Review of an antibody Fv against a DUF2158 domain-containing protein

The starting design is an antibody Fv that sits across the strands and neighbouring loops of its target, a DUF2158 domain-containing protein from Gammaproteobacteria. All structures and binding changes described here are computational predictions, not experimental observations.

Target sequence: MILDRKPIYQIGDIVKLNSGGPEMVIFKATSPAKRPFDFTGNYQCQWFAGQKLESAKFAEASLTLISRKID

Starting design: VH: EVQLVQSGAEVKKPGSSVKVSCKASGGNFSKLTISWVRQAPGQGLEWMGGIVPKYSTTNYAQKFQGRVTITADESTSTAYMELSSLRSEDTAVYYCARNLVNFFGEVIWGQGTLVTVSS VL: NFMLTQPHSVSESPGKTVTISCTRSSGNIGTLIVYWYQQRPGSAPTTVIYRYSRRPSGVPDRFSGSIDSSSNSASLTISGLKTEDEADYYCQSYGDNLISLVFGGGTKLTVL

Here is the predicted structure of the unmutated complex.
Amino acid sequence: MILDRKPIYQIGDIVKLNSGGPEMVIFKATSPAKRPFDFTGNYQCQWFAGQKLESAKFAEASLTLISRKID
Amino acid sequence: EVQLVQSGAEVKKPGSSVKVSCKASGGNFSKLTISWVRQAPGQGLEWMGGIVPKYSTTNYAQKFQGRVTITADESTSTAYMELSSLRSEDTAVYYCARNLVNFFGEVIWGQGTLVTVSS
Amino acid sequence: NFMLTQPHSVSESPGKTVTISCTRSSGNIGTLIVYWYQQRPGSAPTTVIYRYSRRPSGVPDRFSGSIDSSSNSASLTISGLKTEDEADYYCQSYGDNLISLVFGGGTKLTVL
Repeated sequence: MILDRKPIYQIGDIVKLNSGGPEMVIFKATSPAKRPFDFTGNYQCQWFAGQKLESAKFAEASLTLISRKID
Repeated sequence: EVQLVQSGAEVKKPGSSVKVSCKASGGNFSKLTISWVRQAPGQGLEWMGGIVPKYSTTNYAQKFQGRVTITADESTSTAYMELSSLRSEDTAVYYCARNLVNFFGEVIWGQGTLVTVSS
Repeated sequence: NFMLTQPHSVSESPGKTVTISCTRSSGNIGTLIVYWYQQRPGSAPTTVIYRYSRRPSGVPDRFSGSIDSSSNSASLTISGLKTEDEADYYCQSYGDNLISLVFGGGTKLTVL
């Protein structure tokens, strides 16, 4: 069951895992297929491993905000 | 302010190649994604591919895979798009555009480069 | 993969309001970041909306962006239409990564 929770990060925030690792971009906040505006508590993040662009989902609690820059 | 300035118009023969440059000024080139988008006369915008210059990571639209090469030079803040095996259908205005890698900025467009392919 | 579909043309009188739709062919529109561009004849595109509903500096507040999950579409709304708003309008989002772009087919707005 997906709770009606509010994300603390925004799409575009630069984050890291609390355990370390590369800086990552929040690419999207994940939602249930039938409820596209609901937040599951997970983000799809993307990062660079050399020239490769990698993607994975991470729980909100496992992330630390590195920067939030608005143009 | 951020600006993108592209190289000048070119007239090419079928079968040749063209290389268009896109120089970024203002802002931080290492935090950008550079996209290449073309527009044939009377047509819509067509994405060709893009690059993240800091990592040299590229992605190309399937239609152009094998004919397009996108590169960047951080020392000159310049991205390049080379399209090979030109045909008359490649006659278009070629745009570069940039966003921040984290999506927080507006998209800035270059002025466009007309490439005409004719016998 | 998905497509973004826009009406080919729309028209409306000065002072009125027009809405241009951008419909996602598959998957939920609500998971997309949506941008809108204005292109006047002979000119490069310029951004009028980024990240769903944000306006760049210099873009009047009569331009607004929204998302409607029931129709699976994003919309650009232009109120108080002026003749200078006559242009082509494109929506754009990202495919499966932060490099891959998806454009709508474009909408010609006529202000008569």

Binder residues carry H: for the heavy chain or L: for the light chain, and residues without a prefix belong to the target. Numbering runs sequentially along each chain.

In CDR-H2, H:Val52, H:Tyr55 and H:Thr57 gather around Phe48, and H:Thr57 hydrogen-bonds to the backbone of Gln51. In CDR-H3, H:Phe103 lies against Ile11 and Phe27, while H:Phe104 reaches Gln10, Lys69 and Ile70. CDR-L3 covers Phe27 and Leu53, and the backbones of L:Asp96 and L:Leu98 hydrogen-bond to Gln46. CDR-L1 touches Pro36 and Ile11.

The first step, L:N28S in CDR-L1, leaves predicted affinity about unchanged. Serine rests against Pro36 as asparagine does, so this loop contact seems to accept either small polar side chain. The starting design stays in place.

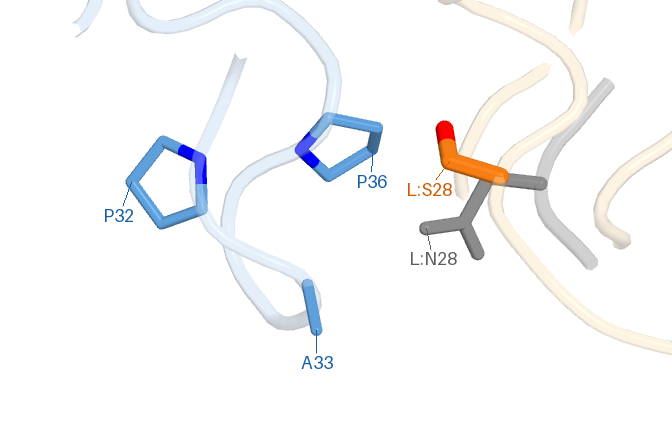
L:N28S beside Pro32, Ala33 and Pro36, with the old side chain in gray, the new one in orange and target residues in blue. The close-ups each come from a single predicted structure, whose polar contacts are dashed; some don't hold up in repeat predictions, and the text doesn't count them.

Step two combines H:L100Q, H:F103E and L:I33H, and the design ranks better. At H:103, a ring lying on Ile11 and Phe27 gives way to a glutamate that forms a salt bridge with Lys69. Its neighbours change partners too: H:Asn102 moves from Gly12 to Ile14 and Val25, and H:Phe104 leaves Lys69 and picks up Ile11. L:His33 touches Ile11 as the isoleucine does, and neither residue at H:100 has a lasting target contact. CDR-H3 may now match the surface better, with an acid by the lysine and a ring by the isoleucine, though no single mutation can be credited. All three carry forward.

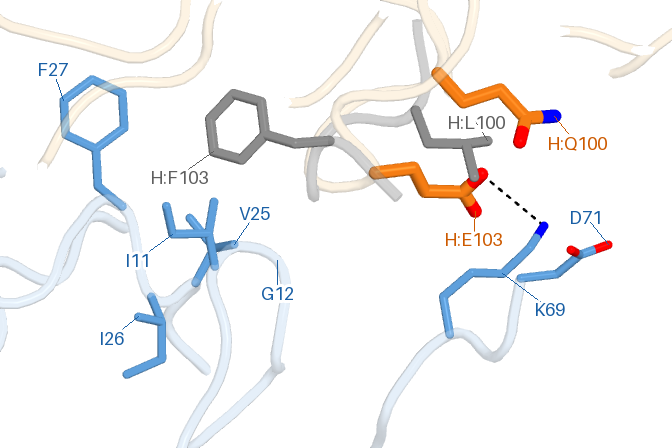
H:F103E and H:L100Q, with target residues including Ile11, Phe27 and Lys69.

With H:Y55N in step three, predicted affinity is far lower than for the best design so far. The tyrosine lies against Phe48, and a short polar amide would offer that ring much less surface. The variant cannot be placed reliably on the target, so this explanation rests on the old contact alone. The tyrosine stays.

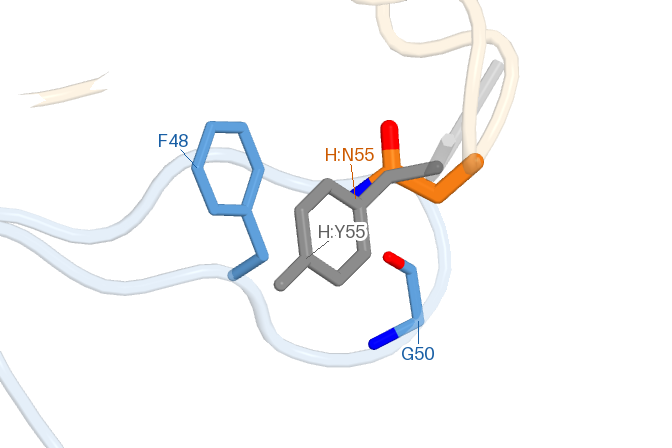
H:Y55N near Phe48 and Gly50, with the variant overlaid on the earlier design's pose.

Step four, H:V52I, ranks worse. Both side chains touch Phe48, but with isoleucine present, H:Val101 loses its own contact with that ring. New contacts from L:Leu32 to Phe27 and from L:Leu98 to Gln46 evidently do not compensate. The extra carbon may crowd the group around Phe48, and valine is kept.

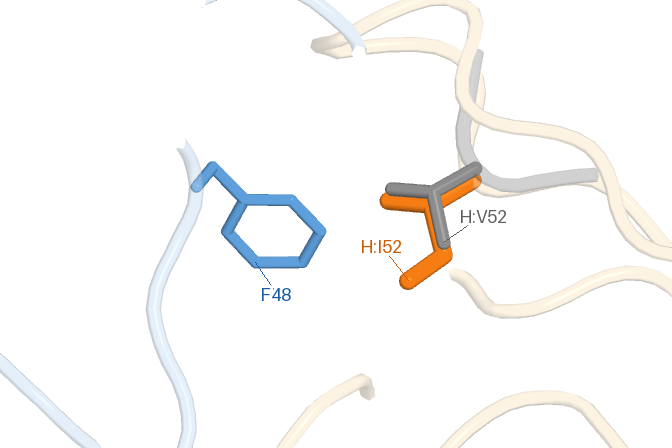
H:V52I next to Phe48.

Step five makes H:T33V in CDR-H1, and the result is predicted to bind better. The mutation swaps a hydroxyl for a methyl on a side chain of the same shape, and neither version holds a contact with the target. Elsewhere, L:Leu32 gains Phe27 and Lys28, while H:Phe104 loses a contact with Phe27. The benefit is presumably indirect, perhaps through the seating of the loops, but the contacts do not establish the cause. H:Val33 joins the best design so far.

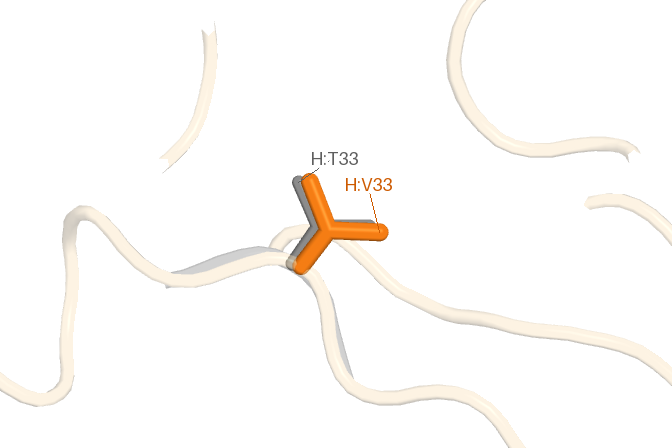
H:T33V, with no target residue near enough to be drawn.

In step six, H:Y55R ranks far worse. Arginine still reaches Phe48, so merely touching the ring is not enough. A flexible, charged side chain is probably a poor substitute for an aromatic face at this hydrophobic spot, a reading that also fits the asparagine result. The mutation is dropped.

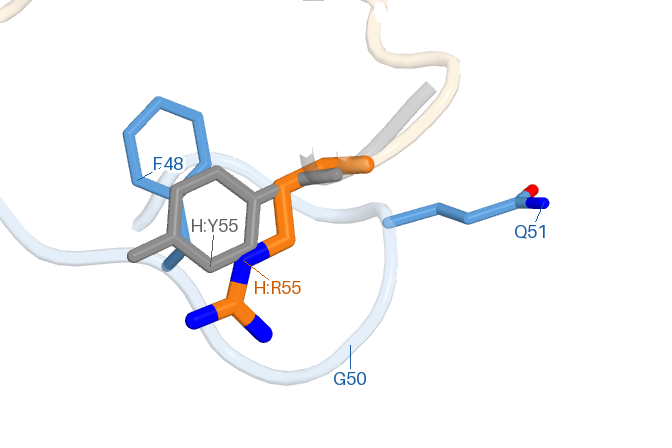
H:Y55R with Phe48, Gly50 and Gln51.

Step seven brings together H:V52F, H:Y55W and L:T31Q, and predicted affinity is much lower. Both new rings meet Phe48, and the tryptophan extends to Gly50. L:Gln31 keeps the threonine's contact with Lys28, and L:Leu98 adds contacts with Val25, Gln46 and Phe48. Enlarging two neighbours of the same target ring may overfill the site, in line with H:V52I, although the three effects cannot be separated. None is kept.

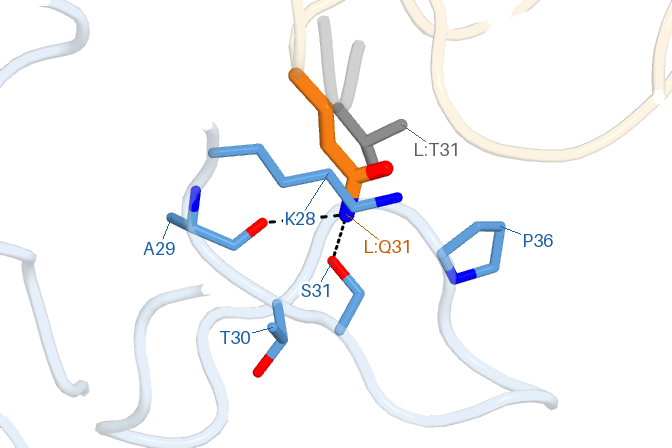
L:T31Q beside Lys28, Ala29, Thr30, Ser31 and Pro36.

For H:V101L in step eight, predicted affinity is higher. This CDR-H3 position touches Phe48 before and after, with no change of partners elsewhere. Leucine reaches farther and branches farther from the backbone, so it may fit the ring more closely. An added carbon near Phe48 thus helps at H:101 where it hurts at H:52, suggesting that the available room depends on the side of approach. H:Leu101 carries forward.

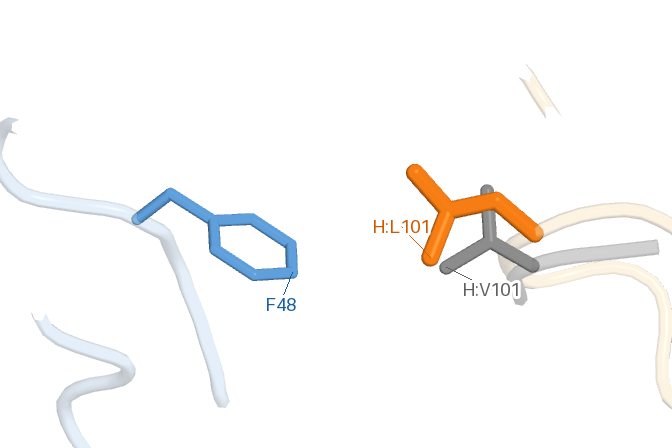
H:V101L next to Phe48.

The variant in step nine, L:T31D, is predicted to bind worse. Aspartate stays against Lys28 but forms no salt bridge with it, hydrogen-bonding to Ser31 of the target instead. L:Asn28 also bonds to that serine and loses its contact with Phe37. The new polar bonds may not repay the lost aromatic contact and the cost of stripping water from a carboxylate. Threonine remains.

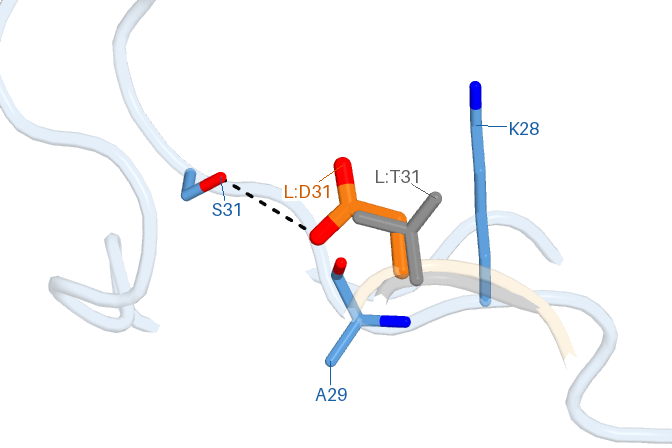
L:T31D with the target's Lys28, Ala29 and Ser31.

Step ten combines H:F104H, L:N28S and L:D96V, and it ranks far worse. H:Phe104 by now lies over Ile11 and Gly12, whereas the smaller, more polar histidine only grazes Ile11. L:Ser28 still touches Pro36 but lacks the asparagine's hydrogen bond to that residue's backbone and its contact with Phe37. L:Thr31 also loses Lys28. L:Val96 preserves the bond to Gln46, which comes from the binder's backbone. Weaker packing at H:104 is a plausible cause, but L:N28S now removes more than it does in step one, and any of the three may contribute. The set is dropped.

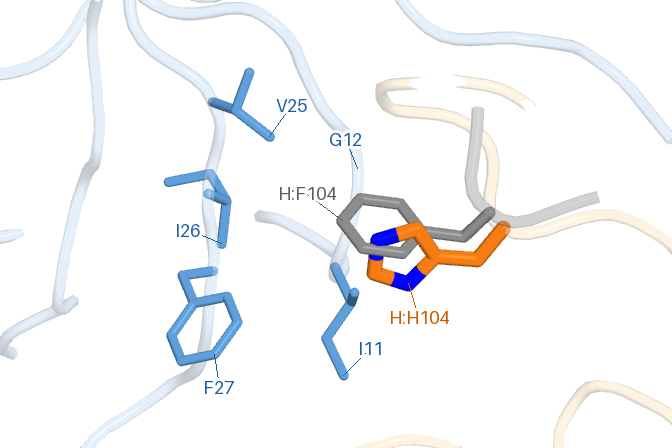
H:F104H with Ile11, Gly12, Val25, Ile26 and Phe27.

With L:L32Y, L:L98I and L:I99L in step eleven, the design is predicted to bind much worse. L:Tyr32 gains a hydrogen bond to Lys28 but gives up the leucine's contact with Phe27. L:Ile98 retains Phe27, Leu53 and the backbone bond to Gln46, and adds Phe48, while L:Leu99 nearly loses touch with Leu53. Thinner hydrophobic cover on Phe27 and Leu53 may outweigh the additions, though each mutation's share is unknown. The best design so far is unchanged.

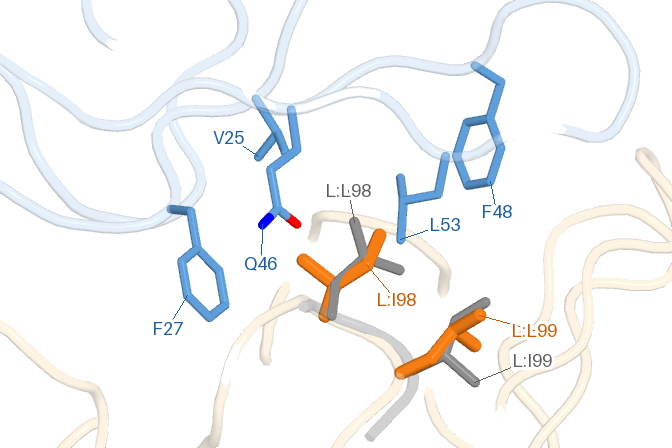
L:L98I and L:I99L with Val25, Phe27, Gln46, Phe48 and Leu53.

Step twelve, L:R54K in CDR-L2, ranks about the same. Arginine forms a salt bridge with Asp71, which the shorter lysine scarcely reaches. That bridge seems to add little, perhaps because water competes for it or because a nearby positive charge is sufficient. Arginine is retained.

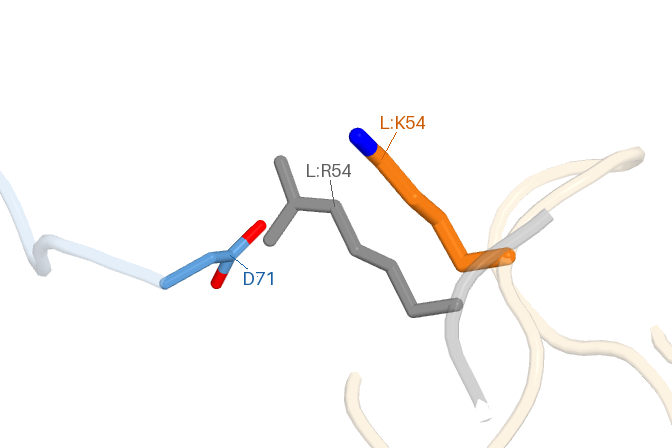
L:R54K near Asp71.

Step thirteen is L:I99F, and predicted affinity is lower. Phenylalanine touches Leu53 as isoleucine does, while L:Thr31 loses its contact with Lys28. The ring may shift the way the light chain sits. Together with the poor contact made by leucine here, this suggests that shape matters beyond hydrophobicity. Isoleucine stays.

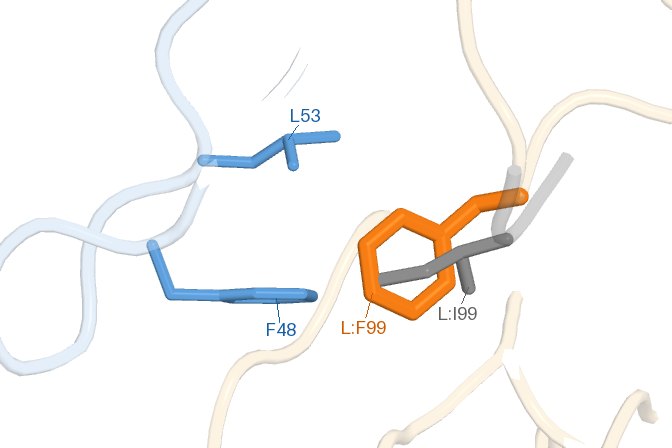
L:I99F with Phe48 and Leu53.

In step fourteen, H:S56G, H:N102I and H:F104W together rank far worse. Glycine, having no side chain, all but loses the serine's contact with Gln51. H:Ile102 holds Ile14 but not Val25, and H:Trp104 keeps Gly12 while trading Ile11 for Val25. In the light chain, L:Leu98 gains contacts with Val25 and Gln46, but L:Leu32 loses Lys28 and L:Arg51 comes close to Lys69, another positive charge. Repulsion, a looser CDR-H2 and the departure from Ile11 could each play a part. None of these mutations carries forward.

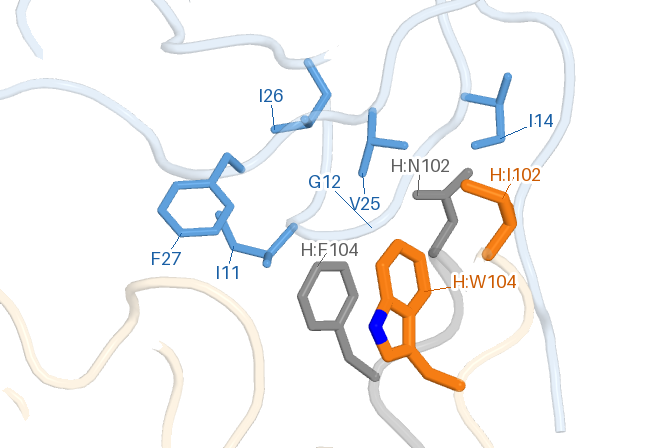
H:F104W and H:N102I, with target residues including Ile11, Gly12, Ile14 and Val25.

Step fifteen makes H:F104N alone, and predicted affinity is far lower. Asparagine leaves Ile11 and Gly12 for Lys69, and L:Leu32 again loses Lys28. This isolates the importance of H:104. Histidine, tryptophan and asparagine all weaken or lose the Ile11 contact, so a nonpolar ring of phenylalanine's size appears to suit this patch. Phenylalanine is kept.

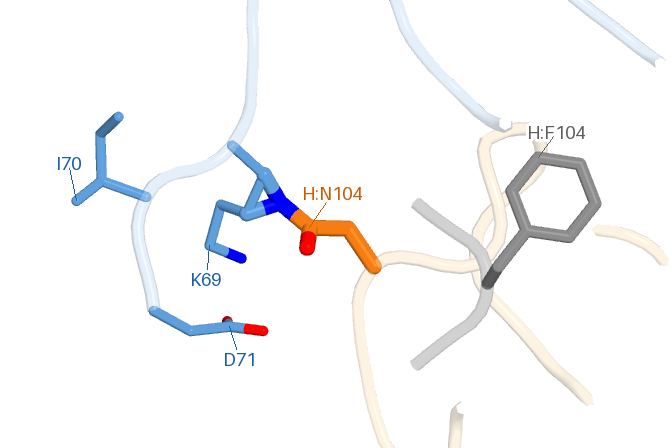
H:F104N with Lys69, Ile70 and Asp71, the old binder overlaid on the new pose.

The best design overall is the one from step eight, carrying H:T33V, H:L100Q, H:V101L, H:F103E and L:I33H. It ranks far better than the start, and its interface is modelled with confidence.

Final design: VH: EVQLVQSGAEVKKPGSSVKVSCKASGGNFSKLVISWVRQAPGQGLEWMGGIVPKYSTTNYAQKFQGRVTITADESTSTAYMELSSLRSEDTAVYYCARNQLNEFGEVIWGQGTLVTVSS VL: NFMLTQPHSVSESPGKTVTISCTRSSGNIGTLHVYWYQQRPGSAPTTVIYRYSRRPSGVPDRFSGSIDSSSNSASLTISGLKTEDEADYYCQSYGDNLISLVFGGGTKLTVL

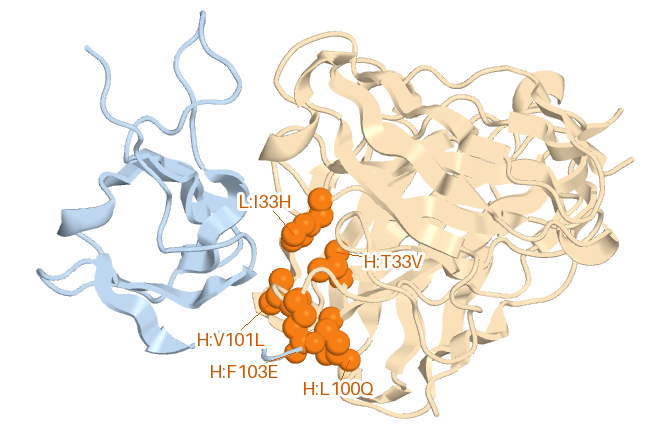
The whole final complex, with the target in pale blue, the binder in pale orange and side chains that differ from the start as orange spheres.

Against this target, the predictions favor closely fitted hydrophobic side chains. Phe48 is best served by tyrosine at H:55, a compact valine at H:52 and leucine at H:101, while Ile11 and Gly12 call for phenylalanine at H:104. Among single mutations, those at H:55 and H:104 cost the most predicted affinity. On the light chain, the favored arrangement has isoleucine at L:99 against Leu53, threonine at L:31 against Lys28, and the CDR-L3 backbone bonded to Gln46. Leucines at L:32 and L:98 cover Phe27, though they are tested only in combination.

Around Lys69 and Asp71, the best-ranked design offers complementary charges, with glutamate at H:103 and arginines at L:51 and L:54. The case for individual salt bridges is weaker: the glutamate arrives with other mutations and ends up touching Lys69 without a bridge, and L:54 tolerates lysine. Away from direct contact, valine is favored over threonine at H:33. The predictions argue against replacing the key rings with polar or charged side chains, adding bulk at H:52 or L:99, and putting aspartate at L:31, even when a mutation brings new contacts or hydrogen bonds.